Researcher: The target is the IIA component of a mannitol-specific phosphotransferase from Spiroplasma, and the binder is a 66-residue minibinder.

Target: MKLKEENIFLNIDLKNKEEVFEFLEEKLISLNLGNKEFIESMKSRDKKASVALGNYLALPHCEYEFSKKIKKSNLIIIKLKEKLIWDGSEILFVICLISSNDEQMDILANIGISFSDDDEVLNLFNTVKDAKQIIEFIEEED

Starting binder: MTDREKEVLYKFIIEVLDEIIEALMEASEKNKGNIQFAINVLLTQKIFLRDKSKSMLRDAQEKLAQ

In silico complex, binder last:
Amino acid sequence: MKLKEENIFLNIDLKNKEEVFEFLEEKLISLNLGNKEFIESMKSRDKKASVALGNYLALPHCEYEFSKKIKKSNLIIIKLKEKLIWDGSEILFVICLISSNDEQMDILANIGISFSDDDEVLNLFNTVKDAKQIIEFIEEED
Amino acid sequence: MTDREKEVLYKFIIEVLDEIIEALMEASEKNKGNIQFAINVLLTQKIFLRDKSKSMLRDAQEKLAQ
């Protein structure tokens, strides 16, 4: 899977997780990456166990049964303008994982490695100026 | 592998993940932020595997009922 600059959004002003899901719905539709049913699946998954993972990262993704319908994996990445509180956790980045069921574990593992150091994530937030820097942060030396 | 054999394998993998997660939870009291993130990644993988295992069992049961 290759990250696309068109799926990366910088300095987006969102106040809470509901606004994040509204933003993601708009972008999923406009980028032809999903629909309202996908958003509802992601909301349902978040209720099951929060997708705020720590280290300033929220990782919205759909339930397993919906992932069977996904043919091609993509990410939508949001670098927030200001921190957001998601289920008690401070979030600076949102990565919406659009993943087929046979790629999800590998993609999640790679994101987990990339975001494994909270100081590096915070430094990225404070210094990032373009989408290529985010792509390098995730795809670096992979 | 058959769907039933895969379901048994996934259950064993989930049990291994549970043991690893428990050890990390005990360790995280001293290095809370980055270890807690690693735990949350593993919990996300565990939920995926659990749901996948349940789906494969349902598929196998439906094939037998046909």
């Amino acid at each position: 899977m290759k990250l696309k600059e068109e799926n990366i959004f910088l300095n987006i002003d969102l106040k809470n997780k509901e606004e994040v899901f509204e933003f993601l719905e708009e972008k999923l539709i406009s980028l032809n990456l999903g629909n309202k049913e996908f958003i509802e699946s992601m909301k349902s998954r978040d209720k099951k166990a929060s997708v705020a993972l720590g280290n300033y990262l929220a990782l919205p993704h759909c339930e397993y049964e919906f992932s069977k319908k996904i043919k091609k994996s993509n990410l939508i990445i949001i670098k927030l303008k200001e921190k957001l509180i998601w289920d008690g956790s401070e979030i600076l980045f949102v990565i919406c994982l659009i993943s087929s069921n046979d790629e999800q574990m590998d993609i999640l593992a790679n994101i987990g490695i990339s975001f494994s150091d909270d100081d590096e994530v915070l430094n990225l937030f404070n210094t990032v100026k373009d989408a290529k820097q985010i792509i390098e942060f995730i795809e670096e030396e992979d | 592998m058959t769907d039933r054999e895969k379901e048994v394998l996934y259950k064993f993998i989930i049990e291994v993940l549970d043991e690893i997660i428990e050890a990390l939870m005990e360790a995280s009291e001293k290095n809370k932020g980055n270890i807690q993130f690693a735990i949350n990644v593993l919990l996300t993988q565990k939920i995926f595997l659990r749901d996948k295992s349940k789906s494969m069992l349902r598929d196998a049961q439906e094939k037998l009922a046909q």

Where do they meet?

Modeller: The binder's second helix, where all the replacements fall, lies across target helices and loops. The site includes the target's L53–N55 loop, nonpolar M105, L108 and F115, and Y64 with charged neighbours. Structures and outcomes alike are computed, not measured, with effects judged by comparing predicted interfaces.

Researcher: The starting binder is our baseline. What does F37K+N40S do?

Modeller: Binder F37 nestles among target L53, G54, N55, L57, G112, F115 and S116, while N40 hydrogen-bonds to the target's L53 backbone. Predicted binding is far weaker, with no reliable pose. Burying a charge in the ring's place is a plausible cause.

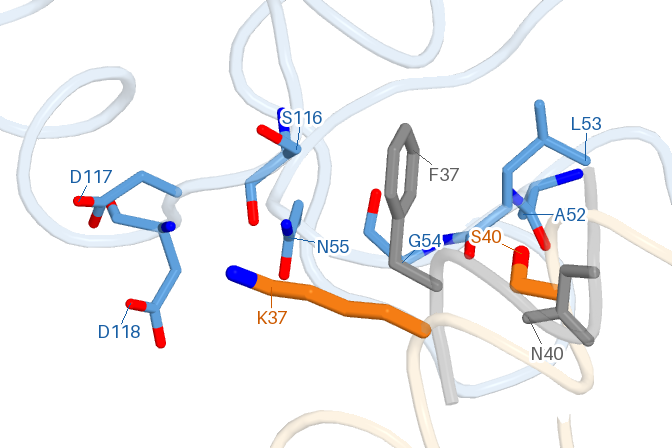
F37K+N40S overlaid on the baseline pose near target L53, N55 and S116, with old side chains gray, new ones orange and target residues blue. Here and below, any dashes link polar atoms that lie close in one sampled model; the text follows the consensus of the predictions, so the two can differ.

Researcher: And K52E+R58S?

Modeller: Binder K52 rests on target Y64, and R58 forms a salt bridge with target E65. The mutant underperforms in silico. E52 still meets Y64 and binder V41 gains target G112, but S58 has no lasting partner. Removing positive charge near E65 may be the cost.

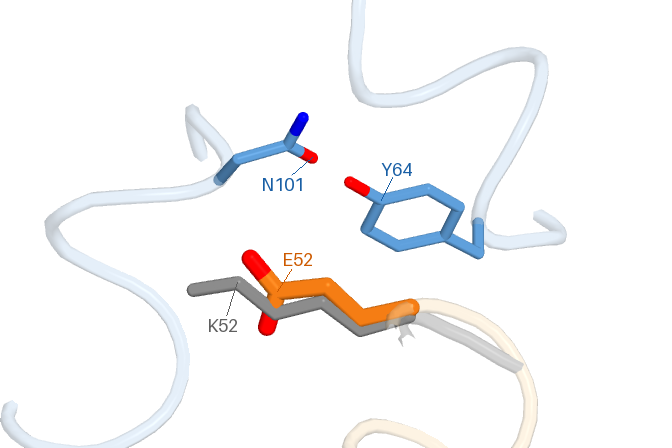
K52E beside target Y64 and N101.

Researcher: What about D51F+R58N?

Modeller: Binder D51 pairs with target K48 and touches Y64, while R58 pairs with target E65. This is predicted to destabilize the complex greatly. No dependable pose emerges, perhaps because both salt bridges go as a bulky ring enters polar surroundings.

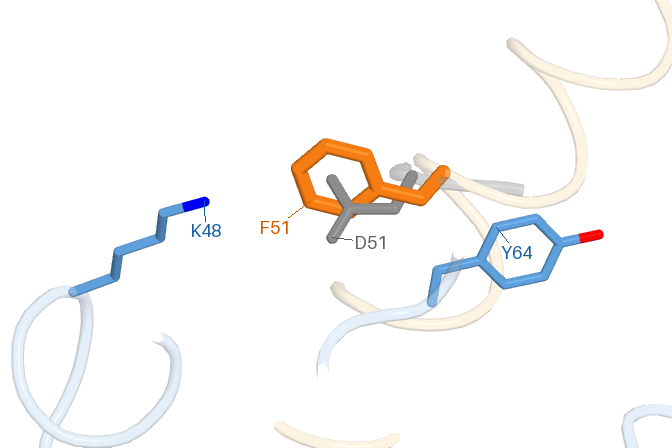
D51F beside target K48 and Y64.

Researcher: How does L49F+K52I fare?

Modeller: Binder L49 lies against target M105, and K52 against target Y64. The mutant is inferior by the score. Both contacts persist, but binder F48 loses M105, and binder S55 and D59 lose target K68. The new shapes may nudge the helix.

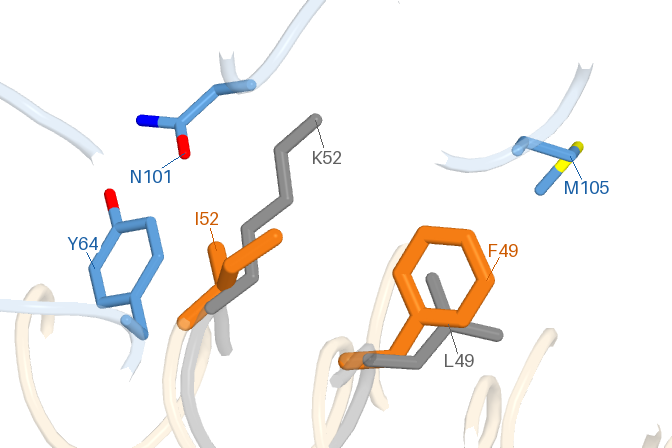
L49F+K52I with target Y64, N101 and M105.

Researcher: And F37N+Q45M?

Modeller: Binder F37 spans the target's loop and the helix bearing F115. Q45 touches target M105 and L108, hydrogen-bonding to the M105 backbone. The pair is expected to hurt. N37 bonds to the target's L53 and G54 backbone but leaves that helix, while M45 adds target A109 and loses the hydrogen bond. The new contacts apparently cannot repay those losses.

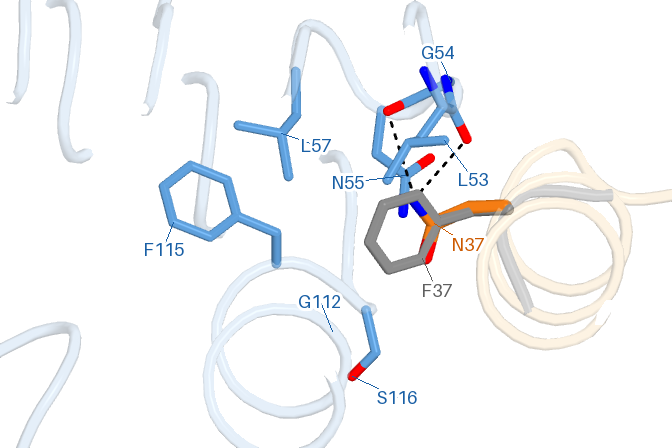
F37N among target L53, G54, N55 and F115.

Researcher: What happens with T44S+F48Y?

Modeller: Binder T44 touches target L108, and F48 sits among target Y64, N101, Q104 and M105. Predicted binding weakens. Those contacts remain, with added hydrogen bonds from S44 to target R45 and from Y48 to the N101 backbone. Contacts alone do not explain the decline.

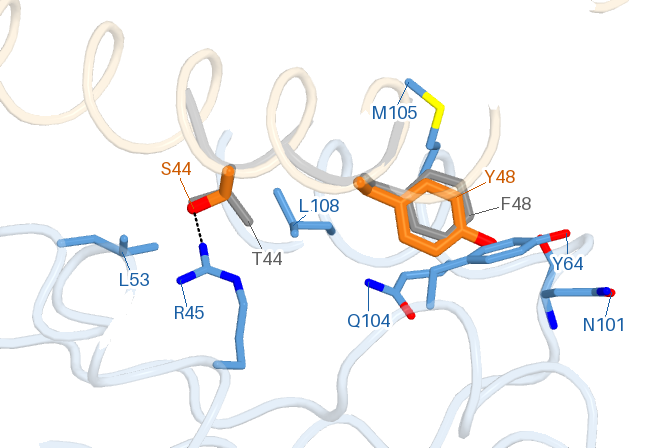
T44S+F48Y with target R45, Y64, N101 and L108.

Researcher: And L49F+S55D?

Modeller: Binder L49 meets target M105, while S55 touches target Y64 and hydrogen-bonds to E65 and K68. This mutant underperforms in silico. D55 forms a salt bridge with K68 but sits near negative E65, and binder R58 approaches positive K68, so repulsion may contribute. F49 keeps M105, yet as in the earlier L49F mutant, binder F48 loses M105 and D59 loses K68.

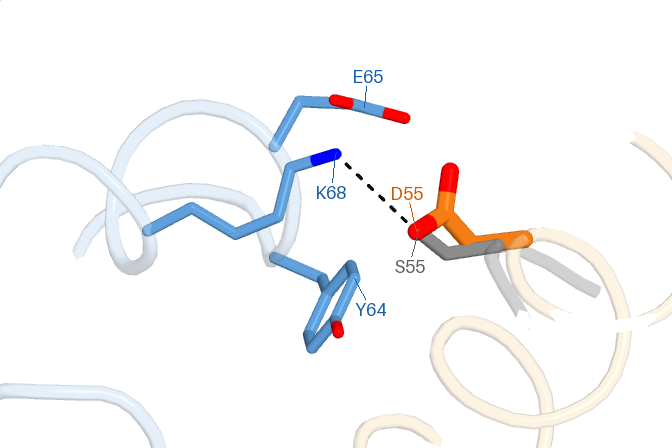
S55D beside target Y64, E65 and K68.

Researcher: What about N34S+F37I+L49I?

Modeller: Binder N34 hydrogen-bonds to target N55 and the D118 backbone, F37 fills its pocket, and L49 meets target M105. The replacements are predicted to destabilize the complex. S34 only grazes target S116, I37 retains just L53, N55 and F115, and I49 keeps M105. Lost hydrogen bonds and a less filled pocket are likely reasons.

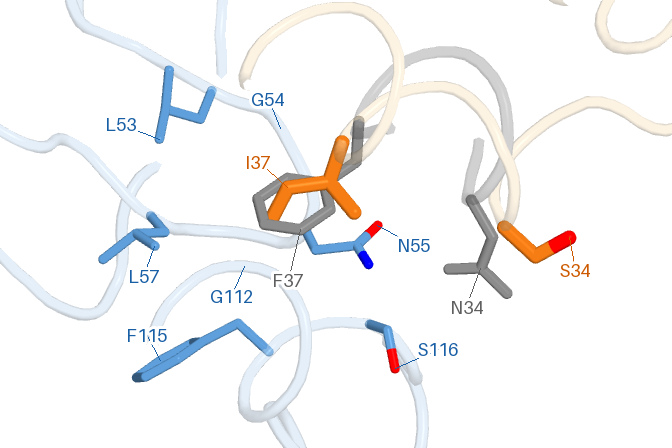
N34S+F37I near target L53, N55, F115 and S116.

Researcher: And I47V+F48Q?

Modeller: Binder I47 leans on target R45, and F48 lies between target Y64 and M105. The mutant is far inferior by the score, and its placement is uncertain. Exchanging an aromatic ring for an amide probably sacrifices packing, though the shorter valine could contribute.

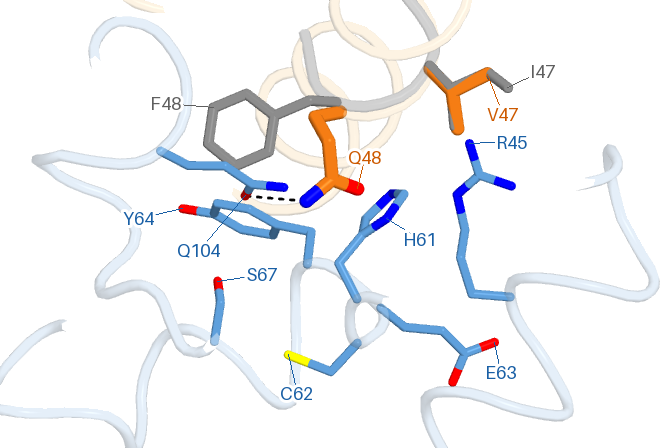
I47V+F48Q with target R45, H61, Y64 and Q104.

Researcher: How does N34D+N40T fare?

Modeller: Binder N34 bonds to target N55 and D118, and N40 to the target's L53 backbone. Predicted binding is stronger, making this the baseline. Both new residues keep those bonds. D34 adds packing against target D117, despite the negative charges of D117 and D118. Elsewhere, binder S55 and D59 lose target K68, and D51 loosens from target Y64. The contacts offer no clear explanation.

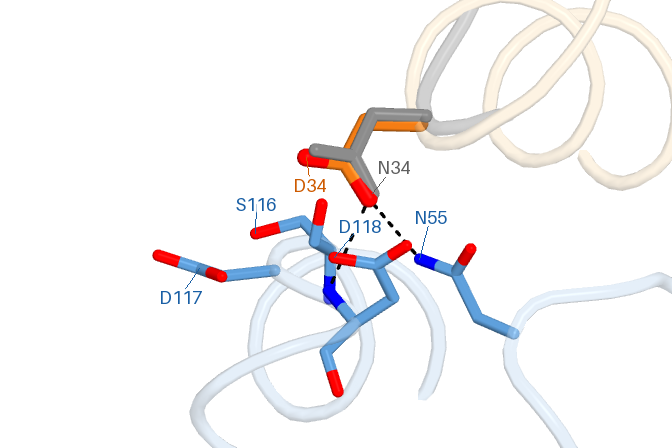
N34D beside target N55, D117 and D118.

Researcher: What does D34E+F37A+F48Y do?

Modeller: Binder D34 bonds to target N55 and D118, while F37 and F48 occupy the patches around target F115 and Y64. The mutant underperforms badly in silico, without a trustworthy pose. Alanine probably leaves the pocket largely empty, but its effect is not isolated.

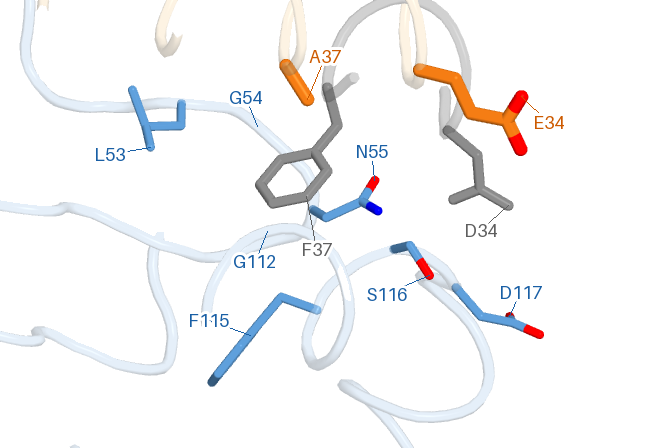
D34E+F37A overlaid on the baseline pose near target N55, F115 and D117.

Researcher: And Q45R+I47L?

Modeller: Binder Q45 bonds to the target's M105 backbone and touches L108, while I47 now only brushes target R45 and A49. These replacements are expected to hurt greatly. No reliable arrangement is predicted, possibly because a long, charged arginine fits poorly against M105 and L108.

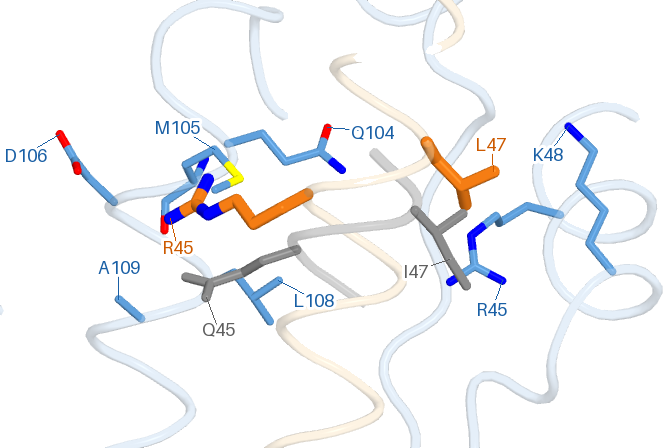
Q45R+I47L overlaid on the baseline pose near target R45, M105 and L108.

Researcher: What about L49V+D51N?

Modeller: Binder L49 contacts target M105, and D51 only skims target K48 and Y64 in this baseline. Predicted binding is much weaker, leaving the pose unresolved. Valine's shorter reach and the lost attraction to K48 could both matter.

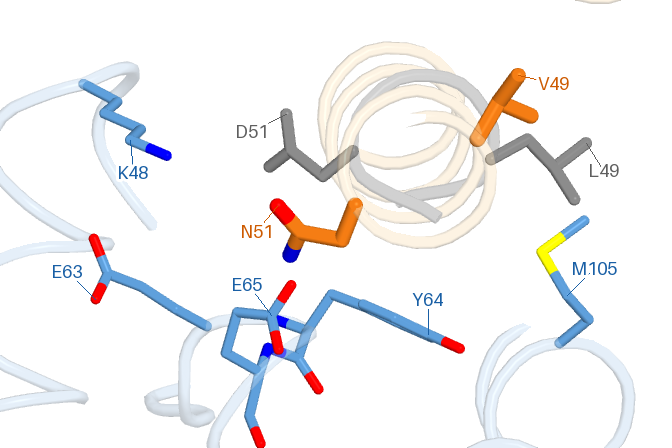
L49V+D51N overlaid on the baseline pose near target K48, Y64 and M105.

Researcher: And D34N+R58V?

Modeller: Binder D34 bonds to target N55 beside acidic D117 and D118, and R58 pairs with target E65. The mutant outperforms in silico and becomes the baseline. N34 keeps the hydrogen bonds and packing, while V58 makes no persistent contact. Charge relief may help, although aspartate was part of an earlier gain. The E65 salt bridge appears dispensable here.

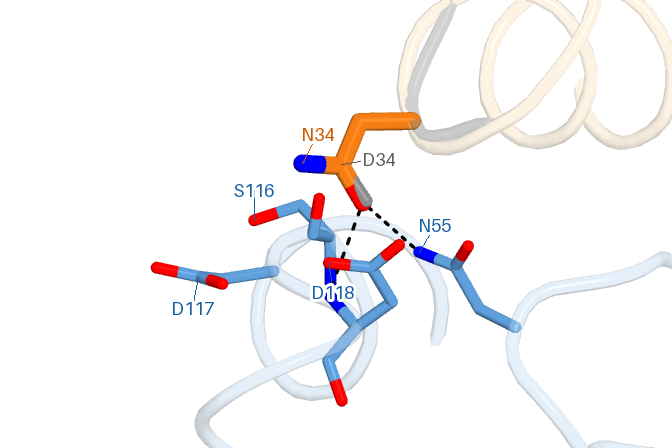
D34N beside target N55, D117 and D118.

Researcher: What happens with T40N+K46M+D59E?

Modeller: Binder T40 now just rests against target L53, and K46 and D59 have no regular target partners. The combination is predicted to stabilize the complex, so it becomes the baseline. N40 bonds to the L53 backbone, while M46 and E59 stay unengaged. Binder Q45 regains its bond to target M105 and D51 its packing with Y64, though V41 loses L108. The helix may settle differently, but no single replacement can take the credit.

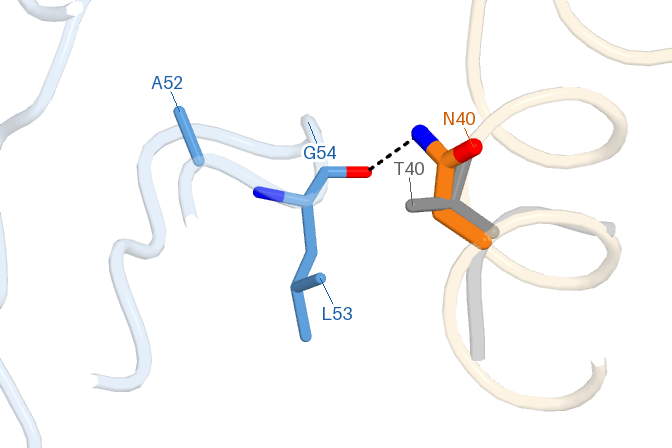
T40N beside target A52, L53 and G54.

Researcher: And N34E+S55M?

Modeller: Binder N34 bonds to target N55 and D118, and S55 to target E65 and K68. By the score, this mutant is inferior. E34 keeps the D118 backbone bond and touches S116, but loses N55 and sits near acidic D117 and D118. M55 lies against target Y64 and K68 without hydrogen bonds, and binder Q45 loses its bond to M105. Those missing polar links probably contribute.

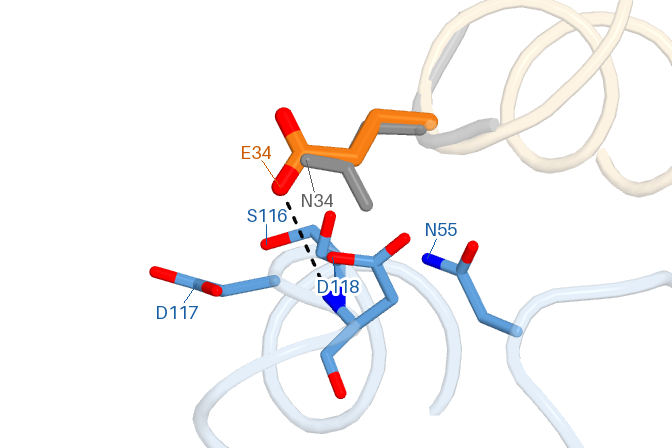
N34E with target N55, S116, D117 and D118.

Researcher: Which design comes out best overall?

Modeller: The baseline reached with T40N+K46M+D59E: MTDREKEVLYKFIIEVLDEIIEALMEASEKNKGNIQFAINVLLTQMIFLRDKSKSMLVEAQEKLAQ

It is far superior to the start by the score, with a confidently predicted interface. Positions 34 and 40 are asparagine again, so the net change is K46M+R58V+D59E. None of these steadily touches the target, so direct contacts do not explain the gain.

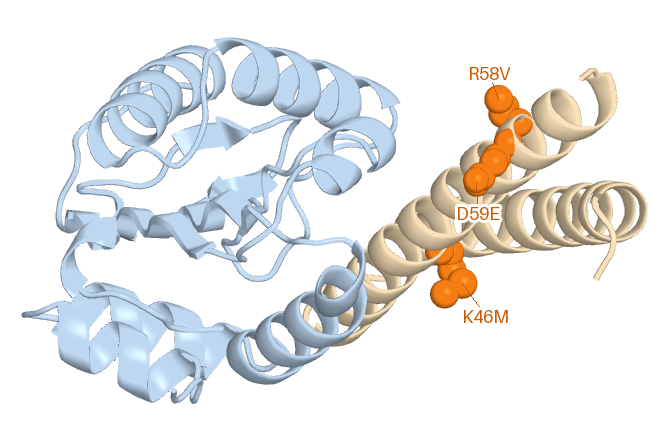
The final complex, with the target pale blue, the binder pale orange and side chains differing from the start as orange spheres.

Researcher: So what does this target want from a binder?

Modeller: The predictions favor a helix anchored by two phenylalanines: F37 between the target's L53 loop and F115, and F48 between target Y64 and M105. Binder T44, Q45 and L49 cover target L108 and M105, with Q45 also bonding to the backbone. Compact hydrogen-bonding residues suit binder positions 34, 40 and 55, and an acidic D51 suits target K48. Positions 46, 58 and 59 need no direct contact.

The predictions disfavor smaller or polar residues at 37, tyrosine or glutamine at 48, arginine at 45, glutamate at 34, and replacing L49, D51, K52 or S55. Because every mutant combines replacements, these individual preferences remain inferences.